Student: The target is guanylate kinase from a Gammaproteobacteria bacterium.

Target sequence: MTPRLFVVSAPSGTGKTTIVKRLVEENPGVSLAVSHTTRPPREREQDKRDYYFVSDTAFDEIRGDNGFLEHADVFGNRYGTSRREVSEKLASGCQVILEIDWQGAEQVRRAKPDAQGIFLLPPSREELEKRLRGRNTDKPEVVERRFSEARHDVRKWTDFHYVLVNDDIDETCRRMSKILTGDGAQYAVSDLRHRARVEELIGADDW

Starting minibinder: QPSRRRPYLTADDQADDLIAWVRYMTGGRLIRSAAELLAVLQASPNGREMLAEYVRNNAFDSPEEAARAVYARYQELLRQ

The two are predicted to dock like this:
């Protein structure tokens, strides 16, 4: 099996991080791409494990050398996925997962056209809304904005090669494993039966 | 927790990032009030910008209200 980069995206609240973490833990031939960031580490985060924590100057050096597959500013800090990180992990013989938003996935598609895209969907609008609840004291306008943003993100699934509805975590991980090993054609967005099932399940226009 | 944060960070995610900046700026010195936390964030351009975004994202009425929310989260993390 040729090692490939797999970009995994999802609306917030879908459980993407849980799925990816479990997939990596259960599959020795699967590795995560570690991003660069300019923010300081949180108390329990480790350099070179959770992120490469770098200065603005170091980040700019990588960017100036066209060294990122994708980069973005998020909440006052900078994030990027280096070409070197991905190439080194592919060269080790692993399938490589890059967990990013759809905006980053668009950049990767341009920078590395052979990358494969996987989009995860929550099982229903109700479950998405439930998972997006913050603290009970969050103001109605904040909650409504989160839902509006999530609805926009849900519509991006047709830009990806594969789509899975994350209802049962065990089944989602099993289906992800099939995609990573080349046995996932039935989960392709281009598969008309699969596409129709996904559209029916999420109630297309109600999202 | 691997690669990157989305624009839709929860209020707690944003607070945790702000706390990381406060810890960075103070060398890990104990912060004893919301007013002190606010002053630390306002001491640098990045801290001010992050705080302003946190206020907007979560519809706080003021930076002082936002700082109280961040400080409450800081106290939660200290108990862990």

Tutor: All the structures and binding effects we discuss are computed predictions, not measurements.

Student: What does E53D, in the binder's third helix, do?

Tutor: Predicted binding is weaker, so the starting design stays. E53 rests against the target's F75, whereas the variant cannot be placed reliably on the target. Aspartate keeps the charge but has one less methylene, so it may offer too little nonpolar surface to that ring.

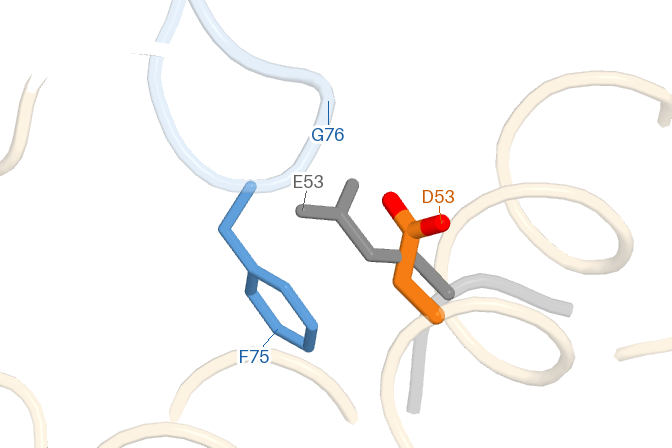
E53D near target F75 and G76, with the old side chain gray, the new one orange and target residues blue. Each close-up shows one of several predicted models, with close polar atoms joined by dashes; the description keeps to bonds found in a majority of the models.

Student: What about D13P, in the first helix?

Tutor: It comes out far behind the start in the prediction. The backbone of D13 hydrogen-bonds to the target's R42, and with proline no dependable binding arrangement emerges. Proline lacks an amide hydrogen and restricts the backbone, which could distort this part of the helix.

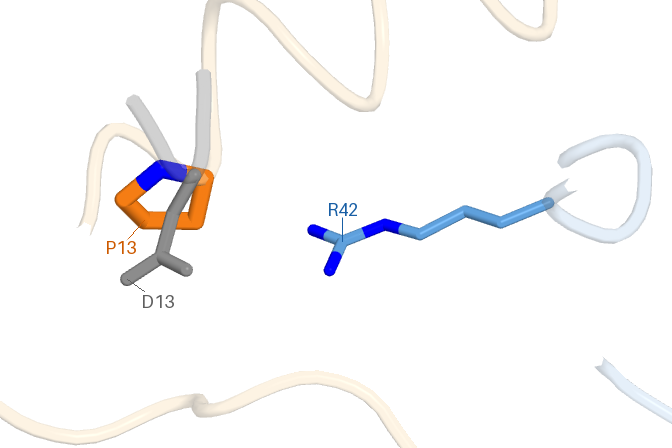
D13P laid onto the earlier design's pose, beside target R42.

Student: How does M50Y fare in the third helix?

Tutor: Predicted affinity is about the same, and the mutation is not kept. M50 touches the target's F75, while tyrosine lies against neighboring G76. The binder's D17, L18 and Y54 lose contact with F75, but its N57 gains contacts with target F75 and R145, and its W21 with target R39. These changes may cancel out.

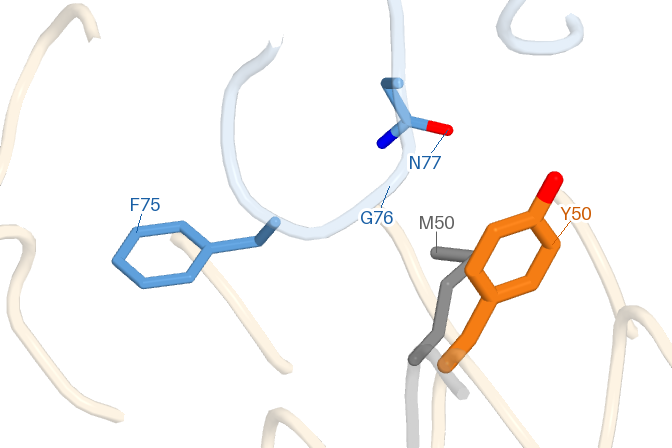
M50Y with target F75, G76 and N77.

Student: And E53Y, back at position 53?

Tutor: This variant is roughly level with the start, which remains the best design so far. Tyrosine still meets the target's F75, but the binder shifts. Its L18 and M50 leave F75, while its E49 reaches target G76 and its N57 adds a hydrogen bond to target R145. The ring seems to fit only by trading contacts.

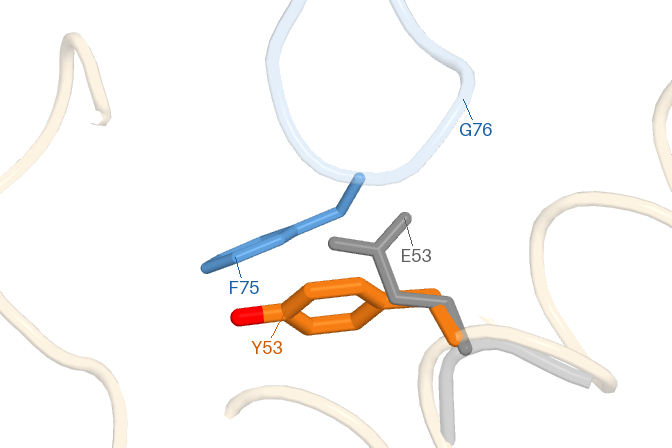
E53Y beside target F75 and G76.

Student: What happens with A59S, in the loop after that helix?

Tutor: Predicted binding is essentially unchanged, so alanine stays. Serine preserves the backbone hydrogen bond to the target's K139, which needs no particular side chain. It loses alanine's contact with target E141, apparently at little cost.

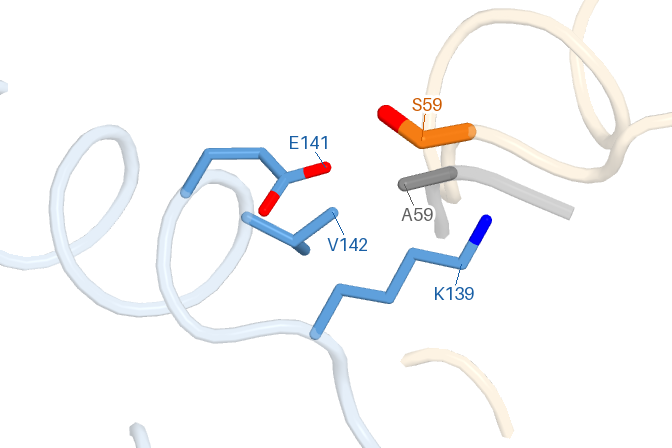
A59S with target K139, E141 and V142.

Student: What about P7G, in the binder's N-terminal loop?

Tutor: It is expected to be a stronger binder and becomes the best design so far. Proline only grazes the target's D101, and glycine has no lasting contact, so direct contacts do not explain the gain. Perhaps a more flexible backbone lets the binder's nearby arginines settle against the target's acidic E70 and D101.

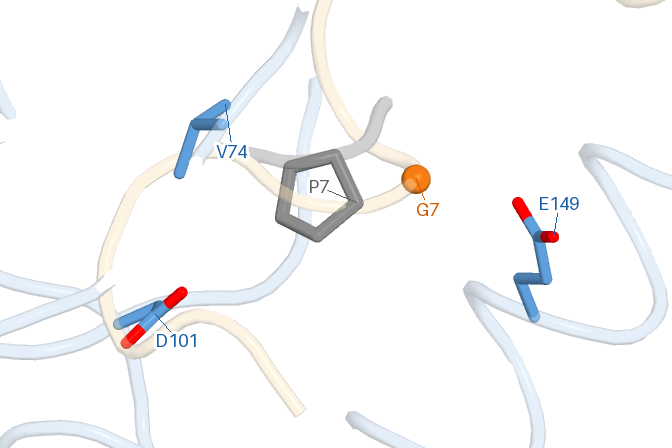
P7G with target V74, D101 and E149.

Student: With G7 in place, what does W21F do in the first helix?

Tutor: Predicted affinity is lower, so tryptophan stays. W21 lies against the target's P40 and hydrogen-bonds to its N77. Phenylalanine is smaller, hardly reaches P40 and has no ring NH to donate. The binder's L9 also loses contact with target F75. Both the size and the donor of tryptophan probably matter.

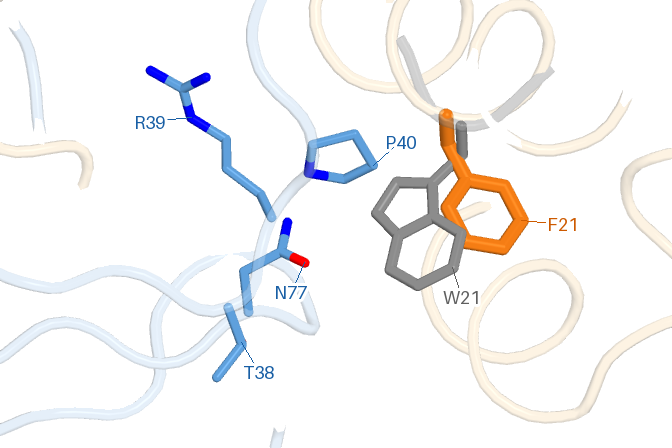
W21F among target T38, R39, P40 and N77.

Student: And D17F, one helical turn earlier?

Tutor: Predicted binding is far weaker than for the best design so far. D17 forms salt bridges with the target's R39 and R42 and touches its F75. The variant has no trustworthy placement, plausibly because it puts a bulky, uncharged ring where the arginines favor a carboxylate.

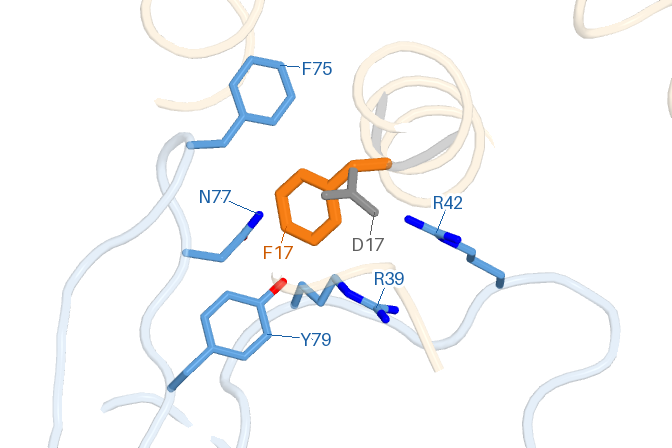
D17F laid onto the earlier design's pose, with target R39, R42, F75, N77 and Y79.

Student: How does S3Q, near the binder's N-terminus, compare?

Tutor: It comes out behind in the prediction and is dropped. Serine brushes the target's A72, I100 and Q103. Glutamine instead hydrogen-bonds to the backbone of target A10 and leans on target K16. The longer side chain may draw the loop into a less favorable position, though the contacts alone do not explain the loss.

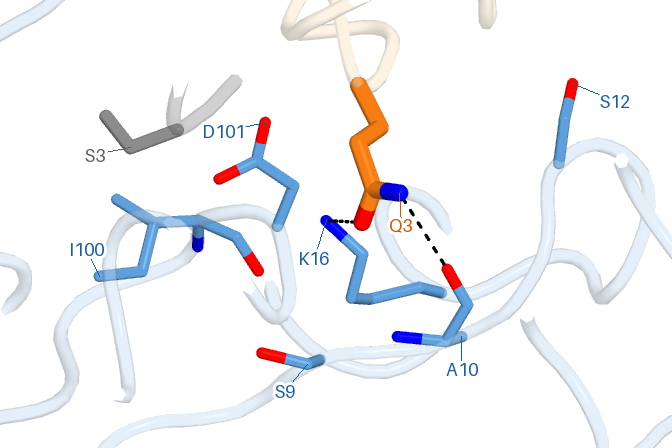
S3Q with the old binder laid onto the new pose, near target A10, K16 and I100.

Student: What does M50Y do now that the binder carries G7?

Tutor: Here it is expected to be a weaker binder, so methionine stays. Tyrosine again trades the target's F75 for G76, this time also hydrogen-bonding to the G76 backbone. The binder's D17, L18 and Y54 again lose F75, while its N57 gains it. Disturbing that cluster may be why tyrosine helps in neither setting, but why it hurts only here is unclear.

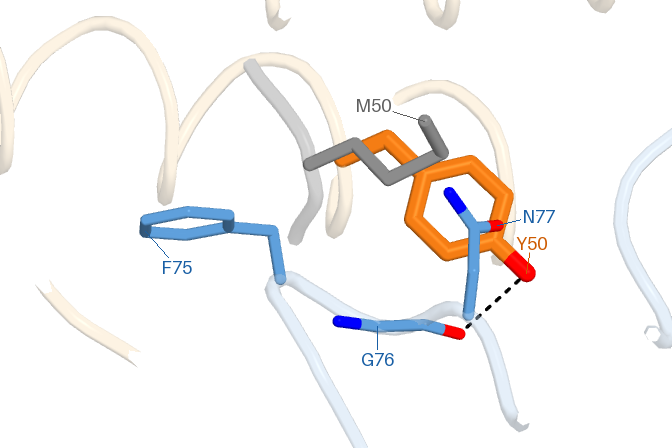
M50Y in the G7 binder, with target F75, G76 and N77.

Student: What about N46Q, in the third helix?

Tutor: Predicted affinity is much higher, making this the best design so far. Asparagine only skims the target's G76 and N77. Glutamine, a methylene longer, hydrogen-bonds to the G76 backbone, so the extra reach probably brings the amide into range. Elsewhere, the binder's Q80 gains a hydrogen bond to target R44.

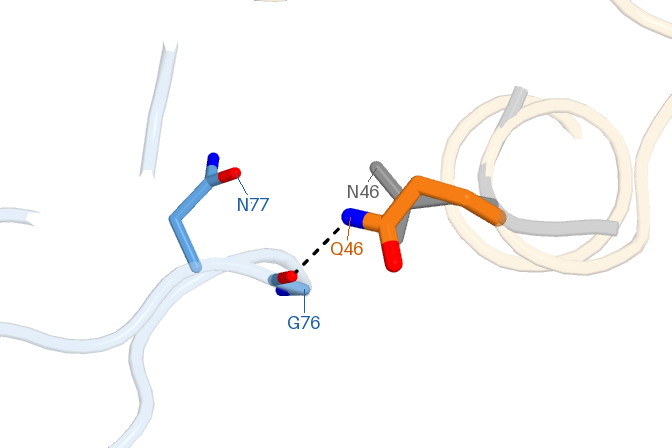
N46Q beside target G76 and N77.

Student: Building on G7 and Q46, what does A59E do?

Tutor: The prediction hardly moves, and alanine is retained. Glutamate keeps the backbone hydrogen bond to the target's K139, adds contact with its V142 and forms a salt bridge with its R145. However, it also sits near the target's negatively charged E141, and that repulsion may offset the attraction.

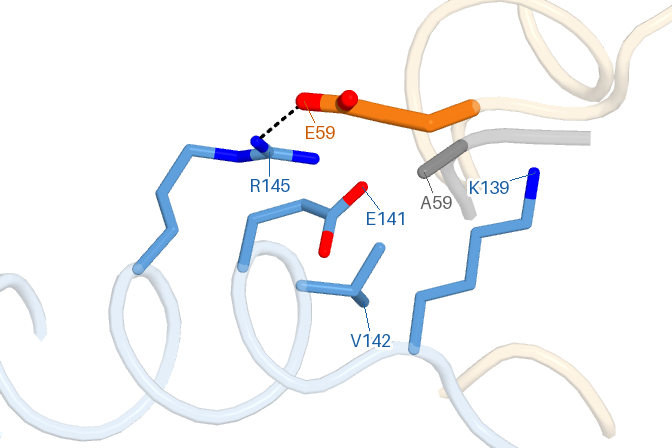
A59E among target K139, E141, V142 and R145.

Student: And L9F, in the loop before the first helix?

Tutor: Predicted affinity is similar, so leucine stays. L9 touches the target's V74 and F75, while phenylalanine touches only F75. Either hydrophobic side chain seems adequate. The bond from binder Q80 to target R44 disappears, as it also does with A59E, suggesting that it contributes little.

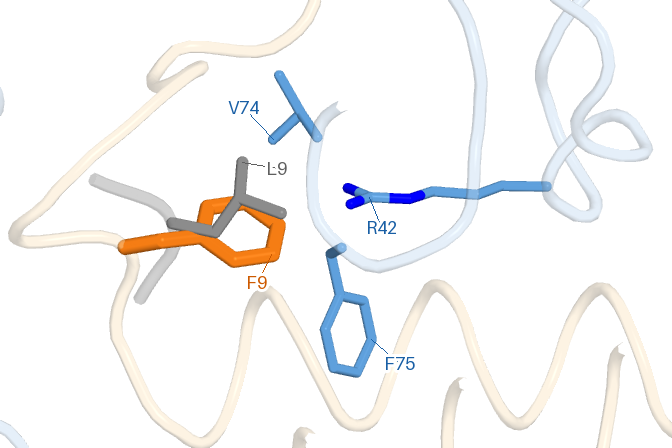
L9F with target R42, V74 and F75.

Student: How does E53L fare in the third helix?

Tutor: It comes out ahead in the prediction and is now the best design so far. Leucine sits against the target's F75, as glutamate does. The binder's M50 gains contact with target N77 and its R6 with target Q103, while the Q80 bond is lost again. Taken with aspartate and tyrosine, this suggests that the position favors nonpolar surface of moderate bulk.

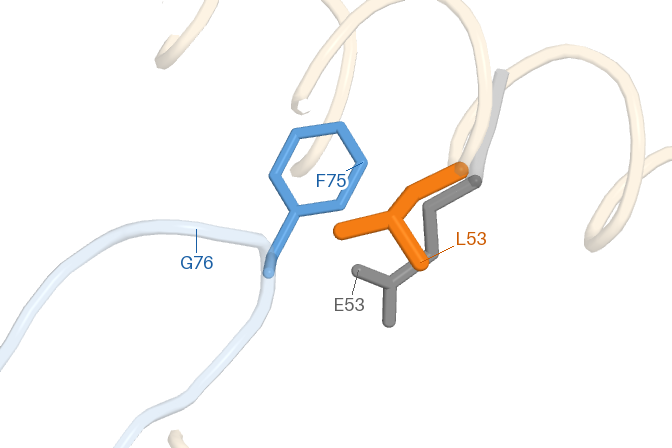
E53L beside target F75 and G76.

Student: With L53 added, what about Y8M in the N-terminal loop?

Tutor: Predicted binding is about the same, and tyrosine stays. Both residues touch the target's S12, and methionine adds a backbone hydrogen bond to it and a contact with target R146. The binder's R6 and R23 lose their packing against target Q103 and E43, respectively, which may balance those gains.

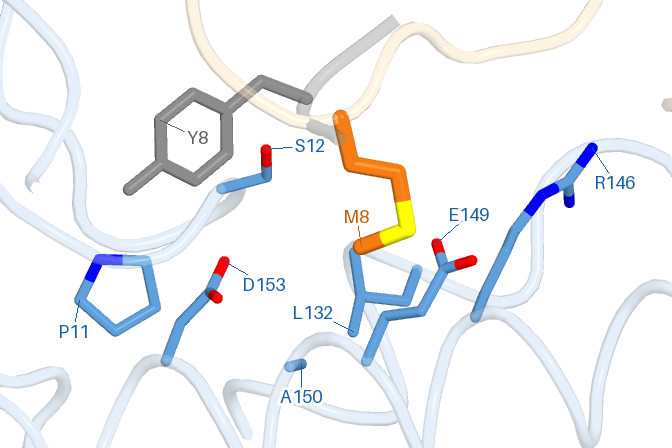
Y8M with target residues including S12, R146, E149 and D153.

Student: Which design is best overall?

Tutor: The one carrying P7G, N46Q and E53L. Its predicted binding is far stronger than that of the start, and its interface is modelled with confidence.

Its sequence: QPSRRRGYLTADDQADDLIAWVRYMTGGRLIRSAAELLAVLQASPQGREMLALYVRNNAFDSPEEAARAVYARYQELLRQ

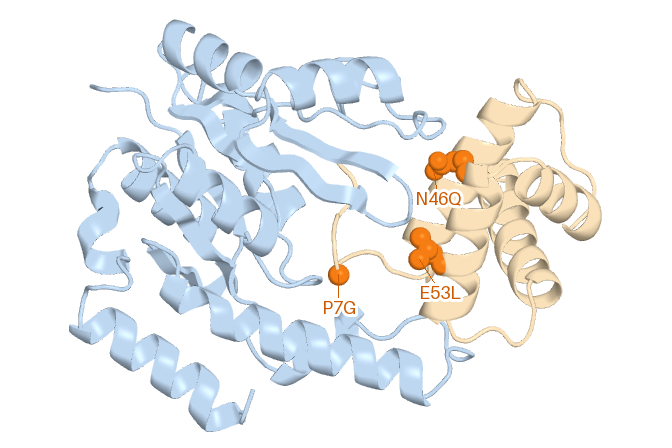
The whole final complex, with the target pale blue, the binder pale orange and side chains that differ from the start as orange spheres.

Student: So what does this target want from a binder?

Tutor: The predictions favor a largely nonpolar cluster around the target's F75, supplied by binder L9, L18, M50, L53 and Y54. Beside it, they favor glutamine at binder position 46, long enough to hydrogen-bond to the target's G76 backbone and N77.

In the first helix, they favor aspartate at 17 to pair with target R39 and R42, and tryptophan at 21 to cover target P40 and bond to N77. In the N-terminal loop, small residues do best at 3 and 7, flanking arginines that pair with target E70 and D101. Binder D12 and E76 also pair with target R135, and binder D61 with target K139, although no variant tests these acids or the loop arginines.

The predictions argue most strongly against proline at binder position 13 and phenylalanine at 17, and also against glutamine at 3, phenylalanine at 21 and aspartate at 53. Aromatic rings at 9, 50 or 53 bring no predicted benefit, and an added hydrogen bond or salt bridge seems to offer little when it disturbs the packing around target F75 or brings like charges together.